# Tuning a nanobody against Streptomyces McjB

The target is the microcin J25-processing protein McjB C-terminal domain-containing protein from Streptomyces.

Target sequence: MTENGRPGPPHRALALLCAVAARPLARAGPYRIRRVLELLRRGARPATAEQVAAARHAVVTASARCAAARSCLPRSLATALLCRARGVWPTWCTGVRTEPFGAHAWVAVDGAPIGEPPHDTGYTPVITVPPLPRGP

Starting nanobody, numbered sequentially along the chain: QLQLVETGGGLVKPGGSLRLSCVVSGFTISDYIMAWVRQAPGKELEWVSSISPDGREIYYEDSVKGRFTISTDNAKNTLYLQMSSLKPEDTAVYYCARFEYGDSIKLYWGQGTQVTVSS

Co-folded model of the target and the binder:
């Protein structure tokens, strides 16, 4: 991380690669997305909120596509992929909201959405891919 | 032409049961997340239940857990909501909904079926 919180050059390159990989994954449909993510989370530690926020920040600063408001699905997927590349896993979520009615994709830690604007909250999860439990 | 048609609503006394059906045409129900949403009089839409394409992930809103069961019949391309132990607060128009995934997430929903729970 640089002084102003921006990712350095190697971290930016990795974030961009994750953003590129997220594009075809986002179009694969919810069934394949879930199965791919369930496989990828294996071997990763549960992410902290700070780690997820850093990964999300890196994704949106490296990729204008992932920064766009309407691009919630590839943004959330790229964030999860970058977390995995860093050895950790967030809870990846999609869900719905009733006022106004809508659907969204995000990443969370312990039920708390990470990096979502206040007006873009209140979604109830429909699909989640949480980290695997740590051993006893 | 996408079409979602809800049926099975009606008037029922508290404690009663209803089975809602959503017959789908124009797409294959097992390719998408399917959901039931409802809108009570004077209230916002509420997400009631959803089921993943492979049936492995099912969600219920807390107030309906243990009372409602979502299911699919892929051969008939039909989504169901079995409702039991109905309460007056379950009174609403119930809608069948489909999620569309891509660069964004979009919802498609039907016309709804009225459920009224009253003495």
């Amino acid at each position: 991380m640089t002084e102003n919180g921006r990712p350095g050059p190697p971290h930016r390159a990795l974030a961009l690669l994750c953003a590129v990989a997220a594009r075809p994954l986002a179009r694969a449909g919810p069934y394949r997305i879930r199965r791919v993510l369930e496989l990828l989370r294996r071997g990763a530690r549960p992410a902290t909120a700070e780690q997820v926020a850093a990964a999300r920040h890196a994704v949106v600063t490296a990729s204008a596509r992932c920064a766009a408001a309407r691009s919630c699905l590839p943004r959330s997927l790229a964030t999860a992929l970058l977390c995995r590349a860093r050895g950790v896993w967030p809870t990846w979520c999609t869900g719905v909201r009733t006022e106004p009615f809508g659907a969204h994709a995000w990443v969370a830690v312990d039920g708390a959405p990470i990096g979502e604007p206040p007006h873009d909250t209140g979604y109830t999860p429909v699909i989640t891919v949480p980290p695997l439990p740590r051993g006893p | 032409q996408l079409q979602l048609v809800e049926t099975g609503g009606g008037l029922v006394k508290p404690g009663g049961s209803l089975r809602l059906s959503c017959v789908v045409s124009g797409f294959t129900i097992s390719d998408y997340i399917m959901a039931w949403v409802r809108q009570a009089p004077g209230k916002e839409l509420e997400w009631v239940s959803s089921i993943s394409p492979d049936g492995r992930e099912i969600y219920y809103e807390d107030s309906v857990k243990g009372r409602f069961t979502i299911s699919t019949d892929n051969a008939k391309n039909t989504l169901y909501l079995q409702m039991s132990s109905l309460k007056p607060e379950d009174t609403a128009v119930y809608y069948c909904a489909r999620f569309e995934y891509g660069d964004s997430i979009k919802l498609y929903w039907g016309q709804g079926t009225q459920v009224t729970v009253s003495s």

All structures and binding outcomes here are computed rather than measured.

## 1. Does changing isoleucine 33 to aspartate impair binding?

Prediction: No, it improves binding. The starting nanobody has no reliable modelled position on the target, and this CDR1 change gives it one. Binder Asp33 makes no consistent target contact, so its own contacts do not explain the gain. This variant becomes the current lead.

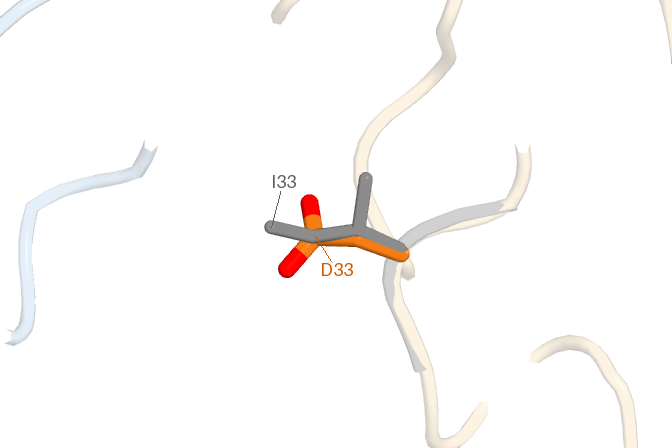
Isoleucine 33 to aspartate, with the old binder laid onto the new pose: the old side chain is gray, the new one orange, and target residues, blue elsewhere, are too distant to draw. Here and below, any dashes link polar atoms that lie close in one sampled model; some don't hold up in repeat predictions, and the text doesn't count them.

## 2. Does the variant with isoleucine 58 to lysine and phenylalanine 99 to leucine retain less affinity?

Prediction: No, it retains about the same as the current lead. In CDR2, Ile58 grazes target Tyr31, while Lys58 has no stable partner. Neither side chain at CDR3 position 99 has one either.

Elsewhere, binder Ser52 gains packing on target Tyr31, while binder Glu44 and Ile105 leave target Thr124 and Leu73. These shifts may roughly cancel. Neither change is kept.

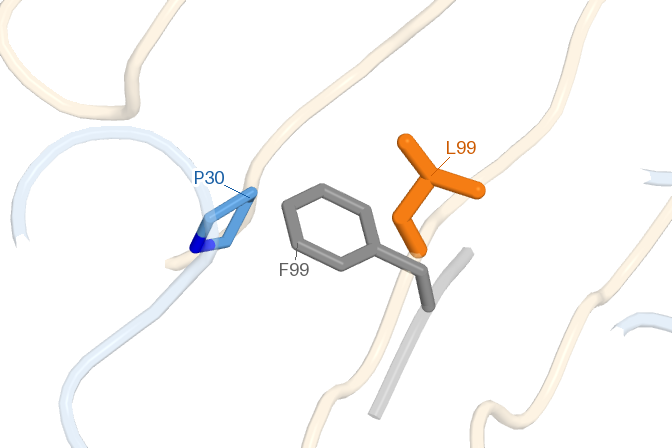
Phenylalanine 99 to leucine, with target Pro30.

## 3. What do serine 104 to threonine, isoleucine 105 to leucine and leucine 107 to lysine do to binding?

Prediction: They impair it severely. In the current lead's CDR3, Ser104 brushes target Arg70, Cys72 and Leu73. Binder Ile105 rests against target Leu73, Thr94, Ala103 and His104, and binder Leu107 against target Val96 and Ala103.

The variant cannot be placed reliably and is dropped. A charged lysine on that nonpolar patch is a plausible cause, though no change is isolated.

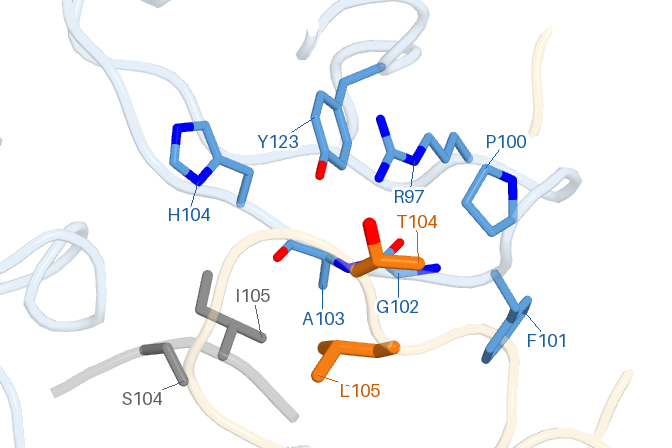
Isoleucine 105 to leucine and serine 104 to threonine, laid onto the earlier pose near target Phe101, Ala103 and His104.

## 4. Isoleucine 58 to leucine with glycine 102 to isoleucine: keep, cut, or indifferent?

Prediction: Cut; binding worsens sharply. Binder Ile58 only skims target Tyr31, and CDR3 Gly102 lightly touches target Ala26, Arg27, Leu73 and Pro74. With both replaced, no convincing complex emerges. Glycine has no side chain, so a branched replacement may crowd these helices.

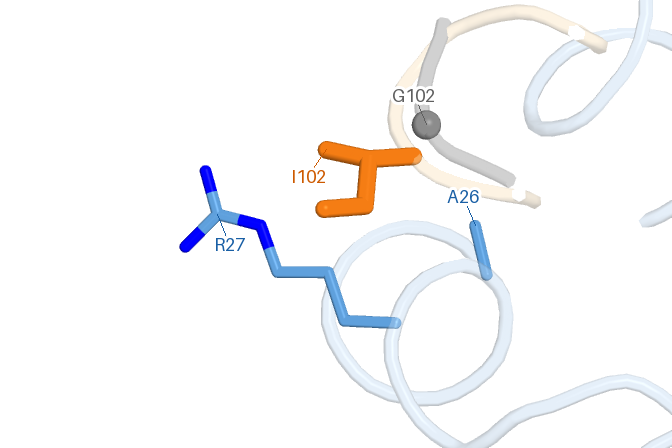
Glycine 102 to isoleucine, with target Ala26 and Arg27.

## 5. Is binding gained or reduced with serine 50 to tyrosine and tyrosine 101 to glutamate?

Prediction: Greatly reduced. CDR2 Ser50 has a backbone hydrogen bond with target Tyr31, while CDR3 Tyr101 lies against target Gly29, Pro30, Ile33 and Leu73. The variant has no dependable pose and is discarded. Glutamate probably suits this nonpolar surface poorly, although extra bulk at position 50 could also contribute.

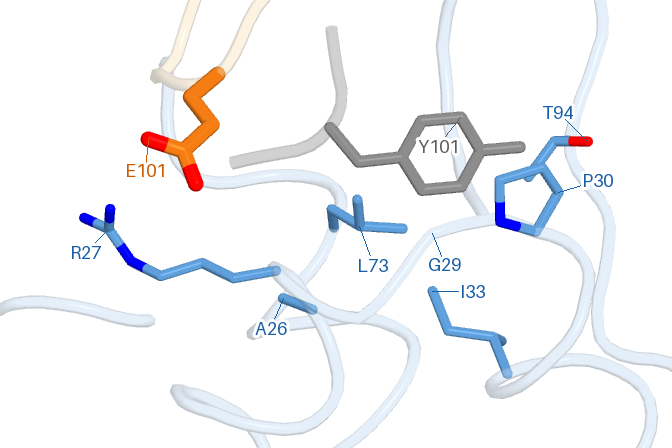
Tyrosine 101 to glutamate, laid onto the earlier pose beside target Pro30, Ile33 and Leu73.

## 6. Does changing glycine 102 to methionine impair binding?

Prediction: Yes, binding is impaired. Glycine's light contacts around target Ala26 and Arg27 give way to an uncertain pose, so the current lead stays. This change stands alone, suggesting that even a flexible side chain is too large here, or that the loop needs glycine's backbone freedom.

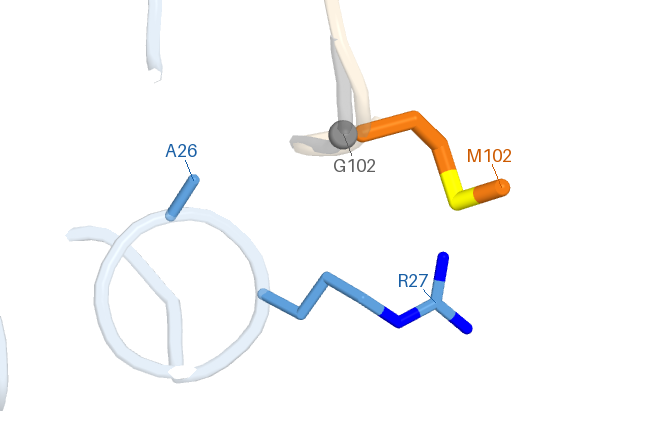
Glycine 102 to methionine, with target Ala26 and Arg27.

## 7. Does the variant with glutamate 57 to glutamine, tyrosine 101 to glycine and leucine 107 to aspartate retain less affinity?

Prediction: Yes, far less. All three original residues make packing contacts, CDR2 Glu57 with target Tyr31. The variant finds no clear position and is set aside. Removing the binder's Tyr101 ring and putting a charge beside target Val96 and Ala103 could each be costly.

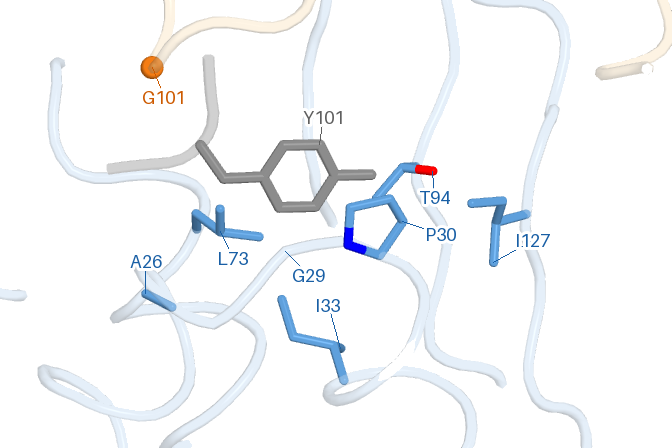
Tyrosine 101 to glycine, laid onto the earlier pose near target Pro30, Ile33 and Leu73.

## 8. What do tyrosine 101 to valine and glycine 102 to tyrosine do to binding?

Prediction: They weaken it greatly. The aromatic ring effectively moves one step along CDR3, and the modelled complex becomes unreliable. Valine may be too short to cover target Pro30, Ile33 and Leu73, while binder position 102 again receives bulk. The current lead stands.

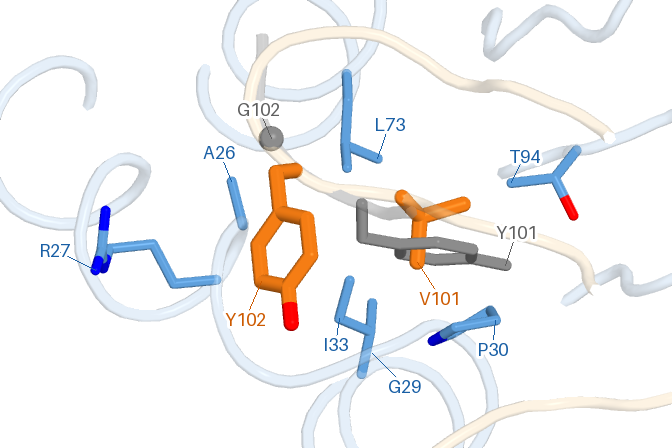
Tyrosine 101 to valine and glycine 102 to tyrosine, with target Ala26, Arg27, Pro30 and Leu73.

## 9. Aspartate 33 to isoleucine with glutamate 57 to aspartate: keep, cut, or indifferent?

Prediction: Keep; binding improves. Where binder Asp33 had no stable partner, the restored isoleucine meets target Pro30 and Ile127. Binder position 57 trades packing on target Tyr31 for a salt bridge with target Arg34.

The pose also shifts. Framework Val37 and Leu45 reach target Phe101, and framework Glu46 reaches target Thr98, while earlier framework contacts with target Val96, Thr124 and Val126 disappear. Neither change earns sole credit, and both enter the current lead.

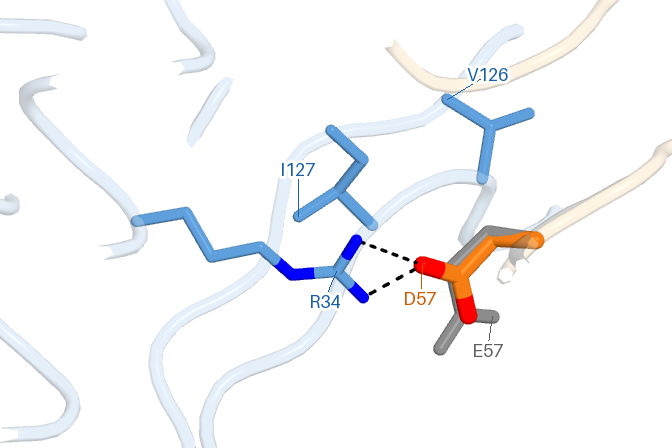
Glutamate 57 to aspartate, with the old binder laid onto the new pose near target Arg34, Val126 and Ile127.

## 10. Is binding gained or reduced with serine 30 to lysine, isoleucine 33 to aspartate and leucine 107 to isoleucine?

Prediction: Reduced, by a lot. CDR1 position 30 has no lasting contact before or after. Binder Asp33 keeps target Pro30 but loses Ile127, while binder Ile107 keeps target Phe101 and adds Ala103.

Framework Trp47 loses its packing on target Arg97 and Thr98, and binder Tyr101 loses a hydrogen bond to target Thr94. These indirect losses may explain the drop. The variant is not kept.

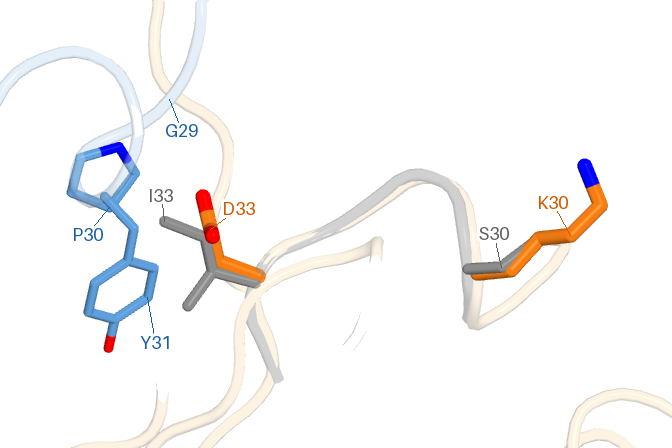
Isoleucine 33 to aspartate and serine 30 to lysine, with the old binder laid onto the new pose near target Gly29, Pro30 and Tyr31.

## 11. Do aspartate 54 to tryptophan, arginine 56 to histidine and tyrosine 59 to asparagine impair binding?

Prediction: Yes, severely. In CDR2, Asp54 forms a salt bridge with target Arg34, and Arg56, despite sitting near that same positive charge, pairs with target Glu38. Binder Tyr59 covers target Val96, Thr124 and Val126. None of the replacements holds a steady contact, so lost charge pairing and packing probably add up. All three are dropped.

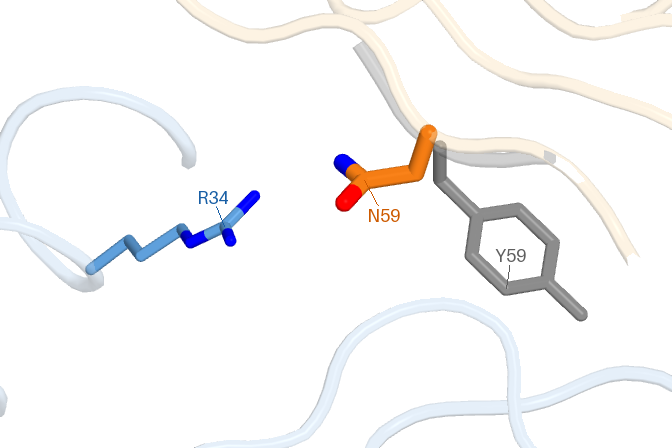
Tyrosine 59 to asparagine, with the old binder laid onto the new pose and target Arg34 drawn.

## 12. Does the variant with serine 52 to glutamate, aspartate 54 to proline and phenylalanine 99 to arginine retain less affinity?

Prediction: Yes, much less. In the current lead, Ser52 touches target Ile127, Asp54 pairs with target Arg34, and Phe99 rests on target Val96. The variant has no trustworthy pose and is rejected. Two new charges would face nonpolar partners, and proline removes a salt bridge and may distort CDR2.

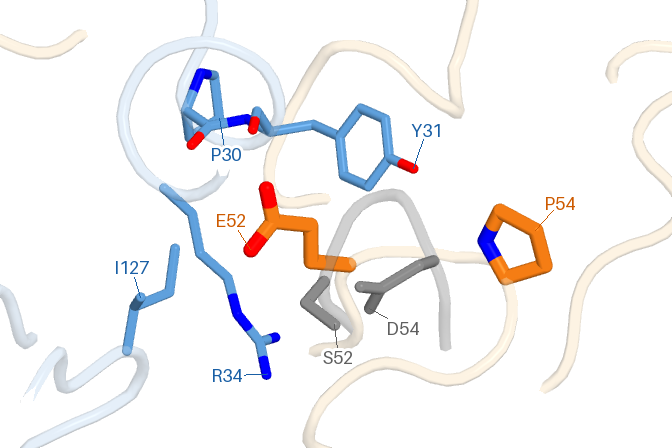
Serine 52 to glutamate and aspartate 54 to proline, with target Pro30, Tyr31, Arg34 and Ile127.

## 13. What do serine 30 to lysine, isoleucine 33 to aspartate and isoleucine 58 to lysine do to binding?

Prediction: They enhance it greatly. Binder Lys30 now grazes target Tyr31, and binder Asp33 keeps target Pro30 and Ile127 while adding Val126. Position 58 still has no stable partner.

Binder Asp31 gains a backbone-to-backbone hydrogen bond with target Tyr31, and binder Tyr32 settles on target Pro30. Framework Trp47 gains target Thr124, giving up its hydrogen bond to target Arg97 and its packing there and on Thr98.

Closer CDR1 seating may drive the gain. Yet variant 10 shares both CDR1 changes, differing only at positions 58 and 107, and the contacts do not settle which difference matters. This variant becomes the current lead.

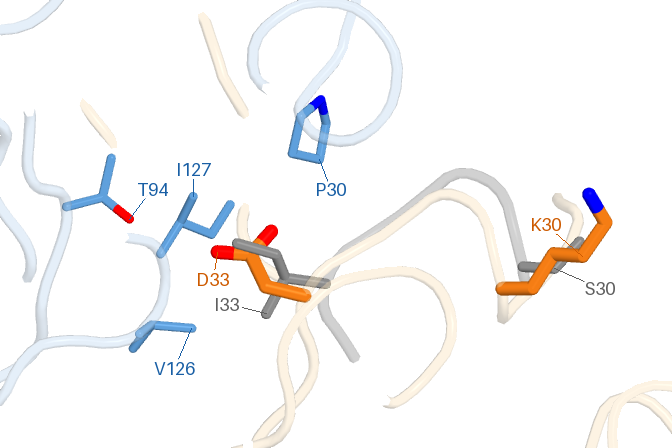
Isoleucine 33 to aspartate and serine 30 to lysine, with target Pro30, Thr94, Val126 and Ile127.

## 14. Phenylalanine 99 to tyrosine with aspartate 103 to methionine: keep, cut, or indifferent?

Prediction: Cut; binding is far worse. Binder Phe99 sits among target Val96, Ala103 and Val126. Binder Asp103 forms salt bridges with target Arg23 and Arg27, plus backbone hydrogen bonds with target Cys72 and Leu73.

The variant's placement is uncertain. Methionine cannot supply those salt bridges, and tyrosine's hydroxyl may lack a polar partner, so either could be responsible.

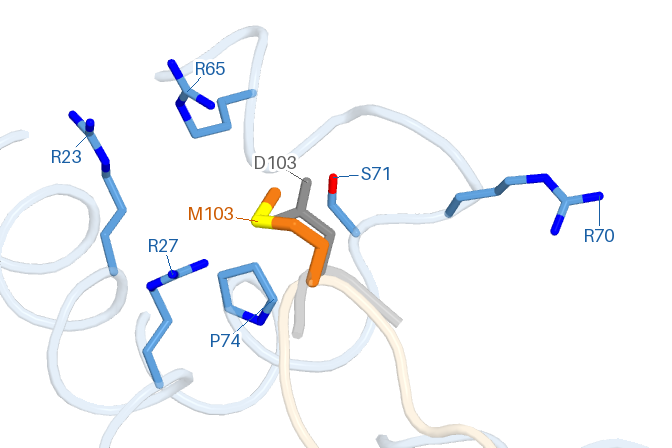
Aspartate 103 to methionine, with target Arg23, Arg27, Arg70 and Pro74.

## 15. Is binding gained or reduced with serine 52 to aspartate, proline 53 to alanine and tyrosine 101 to tryptophan?

Prediction: Sharply reduced. Binder Ser52 and the Pro53 backbone hydrogen-bond to target Arg34, and the proline nestles against target Pro30, Tyr31, Arg34 and Ile127. Binder Tyr101 contacts target Pro30, Ile33, Leu73 and Thr94.

No reliable pose survives, and the changes are discarded. CDR2 may lose its shape, or tryptophan may be too large.

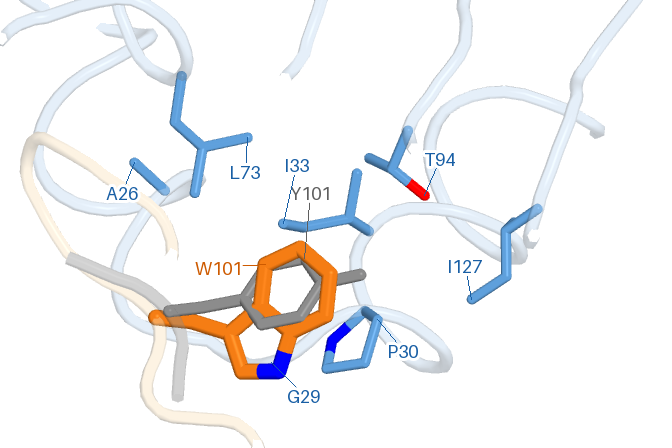
Tyrosine 101 to tryptophan, with target Pro30, Ile33, Leu73 and Thr94.

## What this target wants from a binder

The best design is variant 13, with a confidently modelled interface and far better predicted binding than the start. It carries serine 30 to lysine, isoleucine 33 to aspartate, glutamate 57 to aspartate and isoleucine 58 to lysine.

Final sequence: QLQLVETGGGLVKPGGSLRLSCVVSGFTIKDYDMAWVRQAPGKELEWVSSISPDGRDKYYEDSVKGRFTISTDNAKNTLYLQMSSLKPEDTAVYYCARFEYGDSIKLYWGQGTQVTVSS

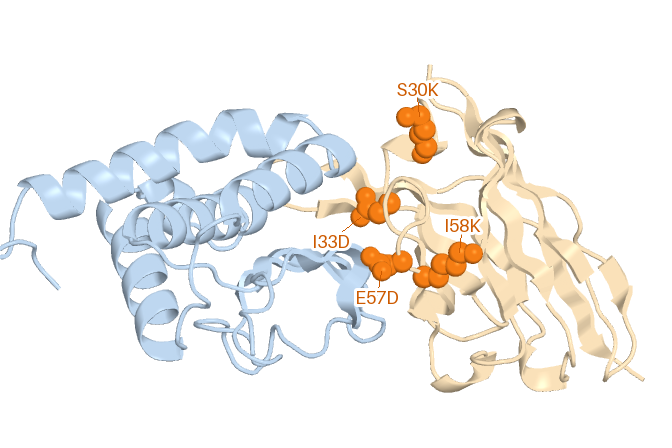
The final complex, with the target pale blue, the binder pale orange and side chains that differ from the start as orange spheres.

The predictions favor preserving CDR3: Tyr101 against the target's nonpolar helix surfaces, glycine at 102, an acid at 103 facing target Arg23 and Arg27, and hydrophobic side chains at 99, 105 and 107. Of these, only glycine is tested alone.

In CDR2, they favor compact Ser52 and Pro53 beside target Arg34, positive Arg56 facing target Glu38, and aromatic Tyr59 along target Thr124 to Val126. CDR1 fits around target Pro30 and Tyr31, while framework Val37, Leu45 and Trp109 join Leu107 around target Phe101.

The predictions disfavor bulk at binder position 102, and combinations that remove salt bridges or put charges on CDR3's hydrophobic contacts. Position 33 depends on context: both aspartate and isoleucine appear in predicted improvements, so judge it together with the pose and accompanying changes.